Shaping a nanobody against a DUF4926 domain-containing protein

Target, DUF4926 domain-containing protein: MSALNNLINKRVIATIEGDDKTYDIIGTVINVDVNDYYFYEKGESIFITVTINPENELPEEIDVEELQNIPLENIRKA

Starting nanobody: QVQLQESGGGLVQPGGSLRLSCAASGTSNILLVMGWYRQAPGKERELVASIDVPGRTEYAESVEGRFTISRDNVKNTLYLQMNSLKPEDTAMYYCRDDLHDSWGQGTQVTVSS

Modelled complex:
Amino acid sequence: MSALNNLINKRVIATIEGDDKTYDIIGTVINVDVNDYYFYEKGESIFITVTINPENELPEEIDVEELQNIPLENIRKA
Amino acid sequence: QVQLQESGGGLVQPGGSLRLSCAASGTSNILLVMGWYRQAPGKERELVASIDVPGRTEYAESVEGRFTISRDNVKNTLYLQMNSLKPEDTAMYYCRDDLHDSWGQGTQVTVSS
Repeated sequence: MSALNNLINKRVIATIEGDDKTYDIIGTVINVDVNDYYFYEKGESIFITVTINPENELPEEIDVEELQNIPLENIRKA
Repeated sequence: QVQLQESGGGLVQPGGSLRLSCAASGTSNILLVMGWYRQAPGKERELVASIDVPGRTEYAESVEGRFTISRDNVKNTLYLQMNSLKPEDTAMYYCRDDLHDSWGQGTQVTVSS
């Protein structure tokens, strides 16, 4: 619980994977969400996502101001 | 608001394959939980497959082993690969963003018997 709050304002590298390209984006964690989704056959799934304010211009294909819904598993300390 | 546009439907013979695409546009670049739903005439809309952001999937029993849901987080696009199609798969197929309760317009899949 408290460890998740420690992510706020940390500089991280987020990996965004597409079919044929992967991008590593450096930015600052500005929000952390705990998500609770129910699968019909697989039951409850709890997963953590972050919102990242990127520190540099994003690739053209990634046309957003903030990276939302990035899984915790896809970030690492910068 | 997120806008969803399906494509890739069509007429196919039994045993054939189709790949559906759902392009998402709007302010969100990665959608948290996405799904494919279908509705045959006179029936209620039913879940076909879903995928969450970590990549975990769920399939209706009737399509498991034949259909594969996937997503491209760079292009913000959802896919449904449909193999070994059966007449029972004939329906209008819809893409849905579960968080925003947003639906696409649908793409028709017709499997001729």

The binder's CDR2 lies against target F39, F47, P71 and the Y40 to K42 loop. CDR1 reaches target N35, Y37 and N69, while the framework meets target I16 to D19. Numbering runs sequentially along each chain, with no antibody scheme.

All structures and binding changes here come from computer prediction, not measurement. Each mutant is made from, and compared with, the best binder so far, called the template.

Binder N29 only grazes target V64, E66 and Q68. Would N29D be predicted to help or hurt the interaction?

Result: Hurt, badly, and no reliable pose emerges. The added negative charge may be unwelcome near target E66.

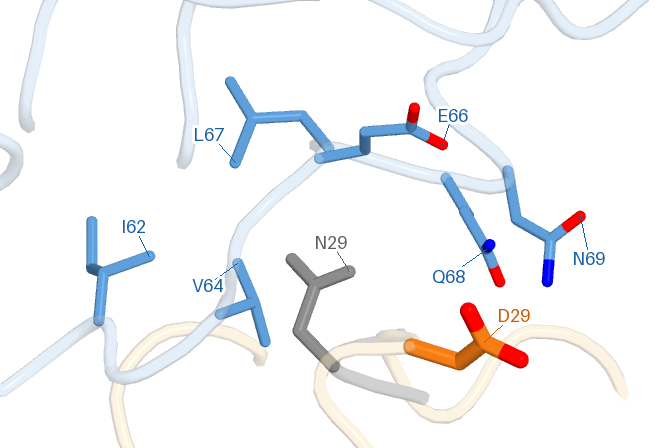
N29D overlaid on the template's pose near target V64, E66 and Q68, with the old side chain gray, the new one orange and target residues blue. Here and below, any dashes link polar atoms that lie close in one sampled model; a bond that most other predictions lack is treated as absent in the text.

Binder P54 rests on target F47, while binder E58 touches target F39 and hydrogen-bonds to the backbone of Y40 and E41. Do P54V and E58D together make a weaker predicted binder?

Result: Yes, much weaker. The model cannot place this mutant confidently, and neither change can be blamed separately.

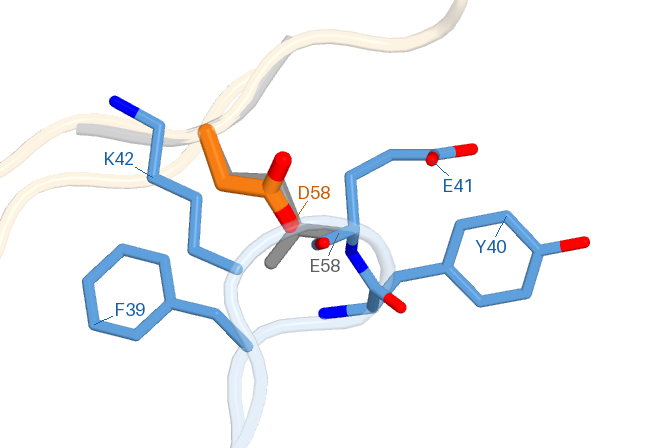
E58D overlaid on the template's pose beside target F39 to K42.

Binder P54 touches target F47, and L99 in CDR3 has no consistent contact. If we introduce P54V and L99K, should we expect improvement?

Result: Yes, improvement is expected, and this becomes the template. V54 covers target F47, P71 and E73, and binder V53 now reaches F47 too. Broader packing may help, as might lysine's charge near an acidic target, though K99 finds no steady partner. Their contributions cannot be separated.

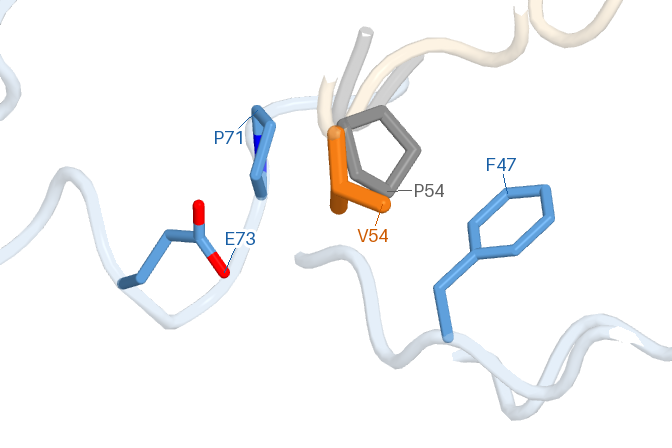
P54V with target F47, P71 and E73.

Binder I30 makes a backbone hydrogen bond to target N69, and binder V33 lies on target Y37. Would I30H with V33E be expected to raise or lower binding?

Result: Lower it sharply, with no dependable pose. A charge against the Y37 ring could be costly, but histidine may also contribute.

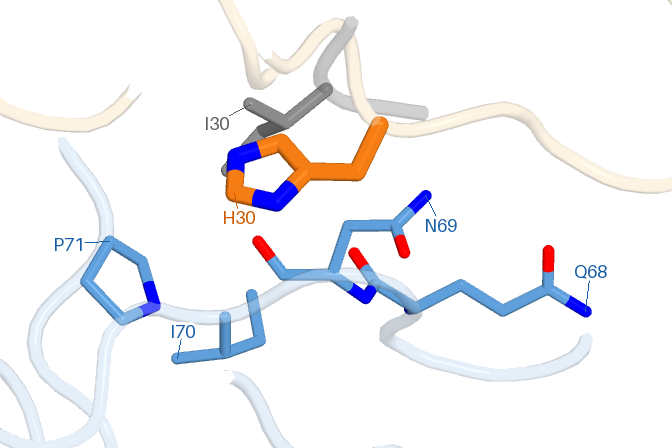
I30H near target Q68 to P71.

Binder E58 bonds to the backbone of target Y40 and E41, close to E41's negative charge. Does E58D alone leave predicted binding intact?

Result: Yes, and it improves it, giving a new template. D58 adds a bond to the target K42 backbone and avoids the close charge pairing, so the shorter acid seems to fit this loop better here. Yet only L99K distinguishes this design from the poor P54V and E58D mutant, a difference the contacts do not explain.

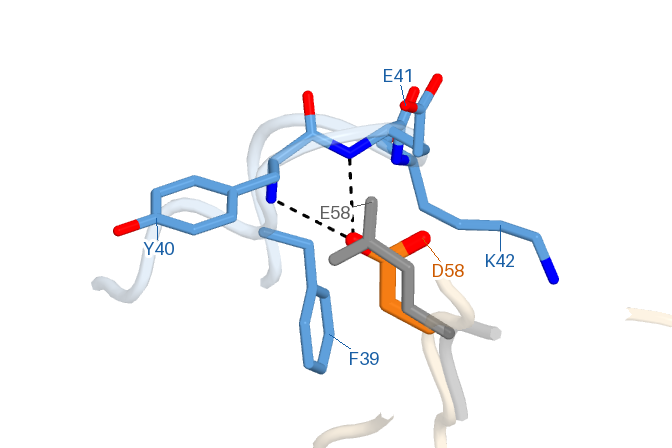
E58D with target F39, Y40, E41 and K42.

Binder S50 touches target F39, and binder V53 sits against target F47 and P71. Would S50M with V53T help or hurt in the model?

Result: Hurt, considerably. M50 reaches target Y37, while T53 bonds to the target N69 backbone but leaves F47. A polar group may suit that hydrophobic patch poorly, or methionine may crowd its neighbors.

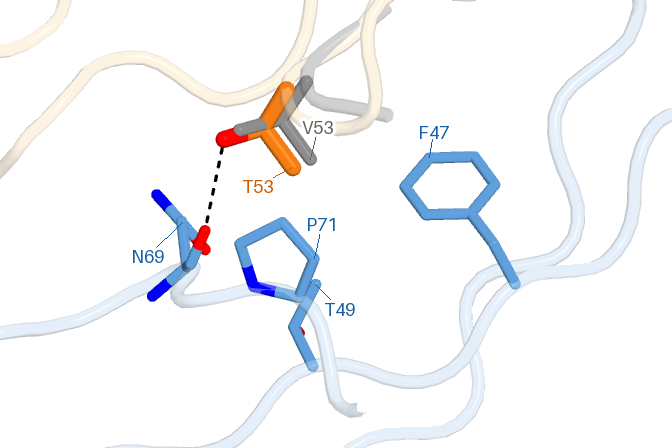
V53T among target F47, T49, N69 and P71.

Binder S28 contacts target I62, and binder S50 contacts target F39. Do S28N and S50V weaken predicted binding?

Result: No, it is about equivalent, and the template stays. N28 adds target E61 and a bond to the D63 backbone, and V50 adds target Y37. These gains may be negligible, or one change may offset the other.

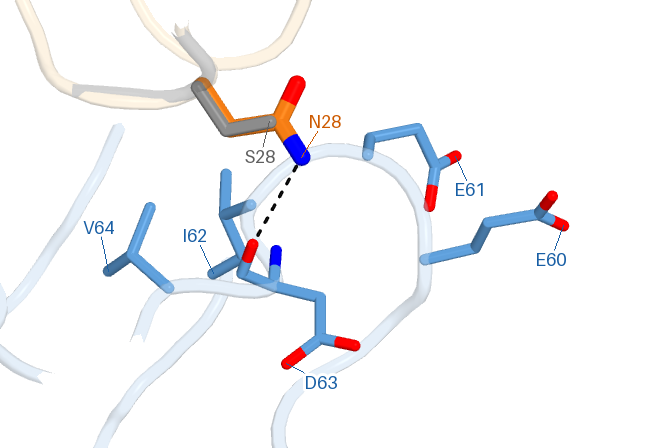
S28N beside target E60 to V64.

Binder V53 nestles against target F47 and P71. If we introduce V53A, should we expect improvement?

Result: No, expect a decline. Alanine scarcely reaches either residue, suggesting that valine's two methyl groups fill useful space. A new salt bridge from binder R19 to target D19 does not make up the loss.

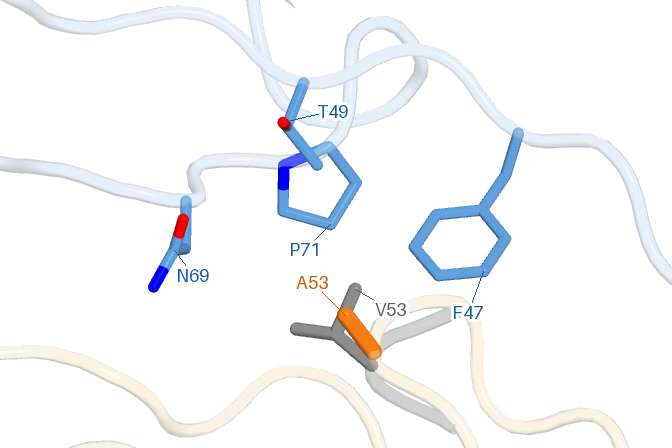
V53A facing target F47 and P71.

Binder I51 just brushes target F39, while binder D58 bonds to the target backbone from Y40 to K42. Would I51F with D58N be expected to raise or lower binding?

Result: Lower it greatly, leaving no trustworthy pose. Asparagine replaces one accepting oxygen with a donor group, which could upset those bonds. The bulky phenylalanine could also distort CDR2.

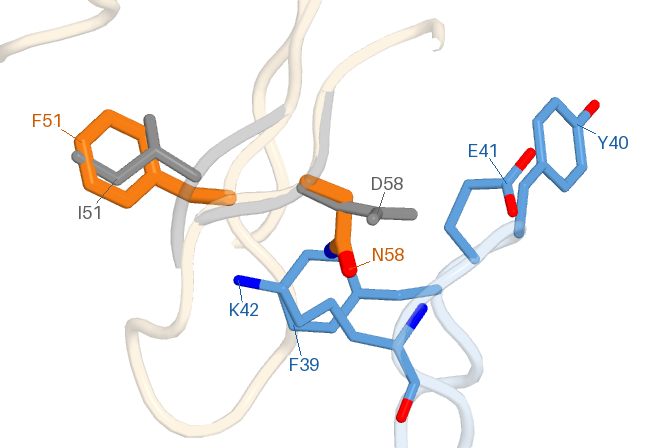
D58N and I51F overlaid on the template's pose near target F39 to K42.

Binder S28 touches target I62, and the backbone of binder I30 bonds to target N69. Do S28N and I30P leave predicted binding intact?

Result: Yes, and they improve it, so both enter the template. N28 again reaches target E61 and the D63 backbone. P30 keeps the N69 bond and also presses against that residue, while binder N29 gains target L67 and a bond to the E66 backbone. Proline may stiffen CDR1 in a useful shape, although neither change is tested alone.

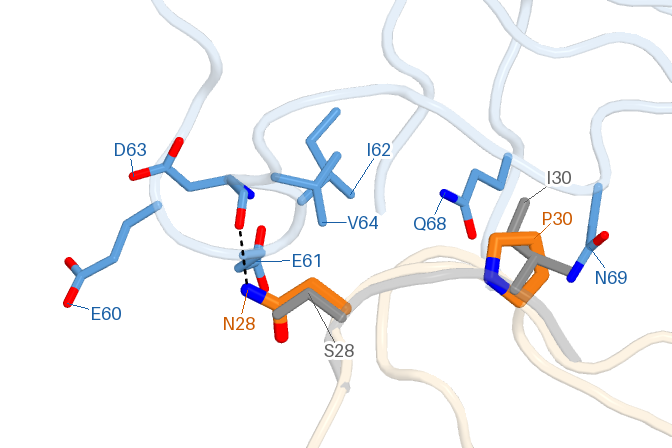
S28N and I30P with target E61, I62, D63 and N69.

Binder N28 contacts target E61, I62 and the D63 backbone, and binder V53 contacts target F47 and P71. Would N28V with V53A be predicted to help or hurt?

Result: Hurt, by a wide margin. V28 touches target I62 and V64 but loses the hydrogen bond, and A53 again falls short. Since V53A costs less on the previous template, losing asparagine probably adds to the damage.

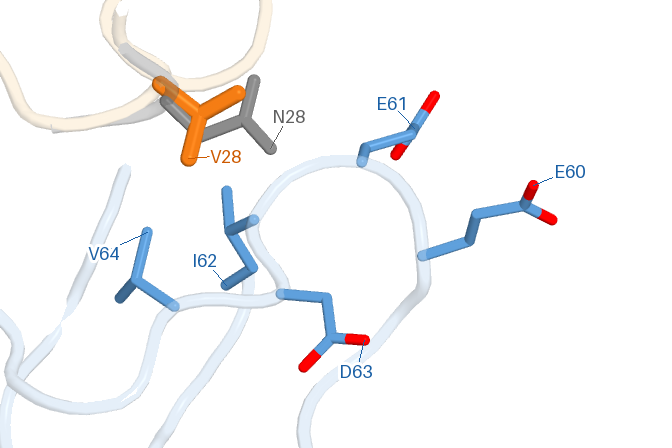
N28V beside target I62, D63 and V64.

Binder L32 fits against target N35 and N69. Does L32Y make a weaker predicted binder?

Result: Yes, far weaker. Y32 hydrogen-bonds to target N35 and touches F47, but loses N69. The ring may be too bulky to sit as leucine does.

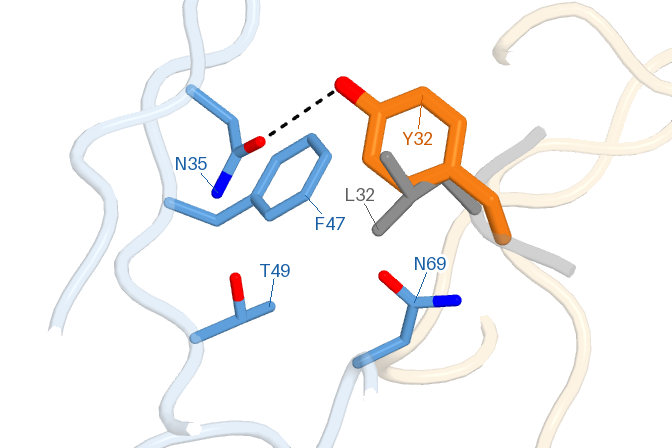
L32Y among target N35, F47, T49 and N69.

Binder L32 still touches target N35 and N69. If we introduce L32F, should we expect improvement?

Result: No, expect a steep decline. F32 also trades target N69 for F47, and binder D52 loses its bond to target S45. With no hydroxyl present, ring size or shape looks like the shared problem.

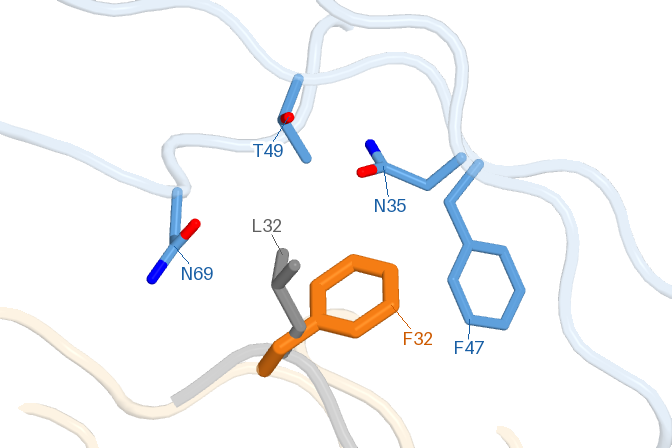
L32F among target N35, F47, T49 and N69.

Binder D98 hydrogen-bonds to target Y37, and binder L32 meets target N35 and N69. Would L32F with D98G be expected to raise or lower binding?

Result: Lower it substantially. F32 contacts target N35, F47 and T49, while G98 gives up the Y37 bond. Any room glycine frees does not rescue phenylalanine.

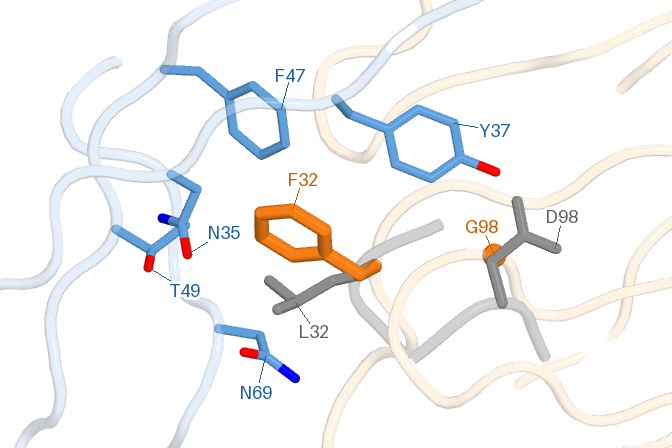
L32F and D98G near target N35, Y37, F47 and T49.

Binder L32 lies against target N35 and N69. Does L32S leave predicted binding intact?

Result: No, it impairs it severely, and no convincing pose remains. With both larger and smaller replacements faring poorly, this position appears to need leucine's particular hydrophobic fit.

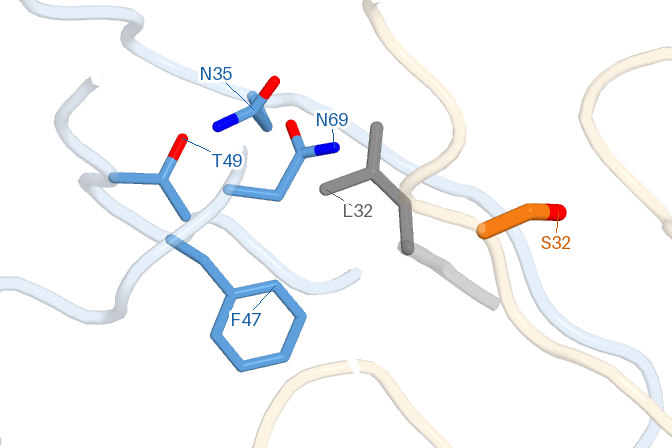
L32S near target N35 and N69.

Binder N28 engages target E61 to D63, and binder P30 engages target N69. Would N28Y with P30V help or hurt in the model?

Result: Hurt. V30 keeps both kinds of contact with target N69, but Y28 turns to target Q68 and abandons the D63 bond. That loss is a plausible cause, as is losing proline's rigidity.

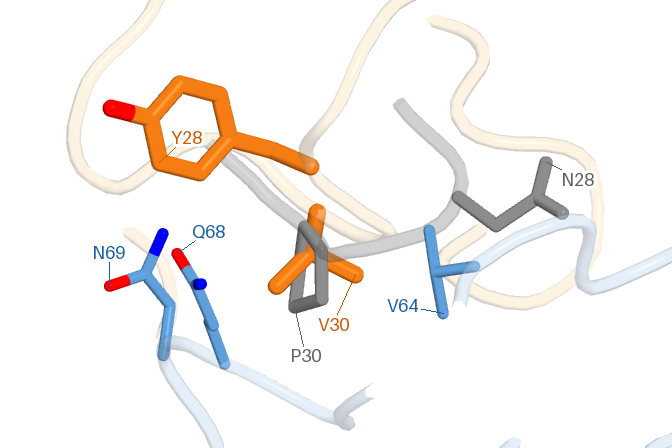
N28Y and P30V near target V64, Q68 and N69, with the old binder overlaid on the new pose.

Binder L32 contacts target N35 and N69, and binder D98 bonds to target Y37. Do L32F and D98Y weaken predicted binding?

Result: Yes, drastically. F32 touches target N35, Y37, T49 and N69, but Y98 meets Y37 without a hydrogen bond, and binder N28 loses its hold on target E61 to D63. The added bulk may displace CDR1, though L32F alone is already very costly.

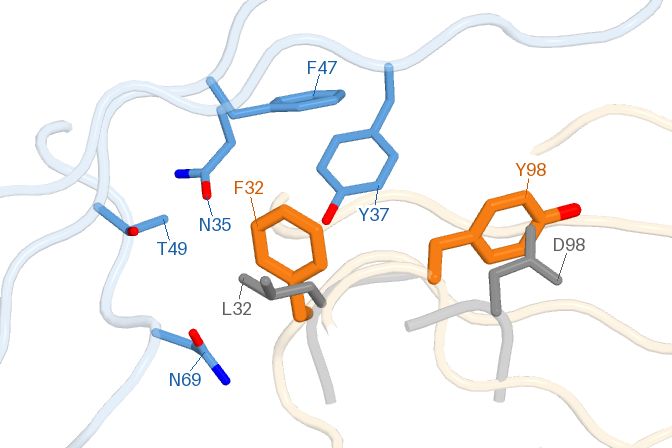
L32F and D98Y with target N35, Y37, T49 and N69.

The best design carries S28N, I30P, P54V, E58D and L99K. It is predicted to bind far better than the starting nanobody, with a confidently modelled interface.

Final nanobody: QVQLQESGGGLVQPGGSLRLSCAASGTNNPLLVMGWYRQAPGKERELVASIDVVGRTDYAESVEGRFTISRDNVKNTLYLQMNSLKPEDTAMYYCRDDKHDSWGQGTQVTVSS

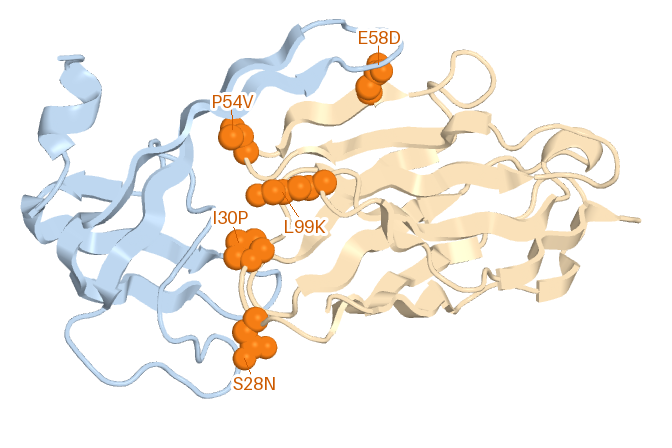
The final complex, with the target pale blue, the binder pale orange and side chains that differ from the start as orange spheres.

The predictions favor compact hydrophobic side chains over target F47 and P71, supplied by binder V53 and V54, and leucine at binder 32 against target N35 and N69. They also favor short polar side chains that bond to the target's backbone: binder D58 at Y40 to K42, and binder N28 at D63, accompanied by P30 against target N69. The best design retains binder V33 and D98 on target Y37, and carries K99, whose role is unexplained.

The predictions argue against aromatics or serine at binder 32, alanine at 53 and aspartate at 29. Replacing binder N28 with valine or tyrosine, or D58 with asparagine, also looks risky, though those changes appear only in pairs. Fit seems to matter more than added contacts, and a change that suits one template may not suit another.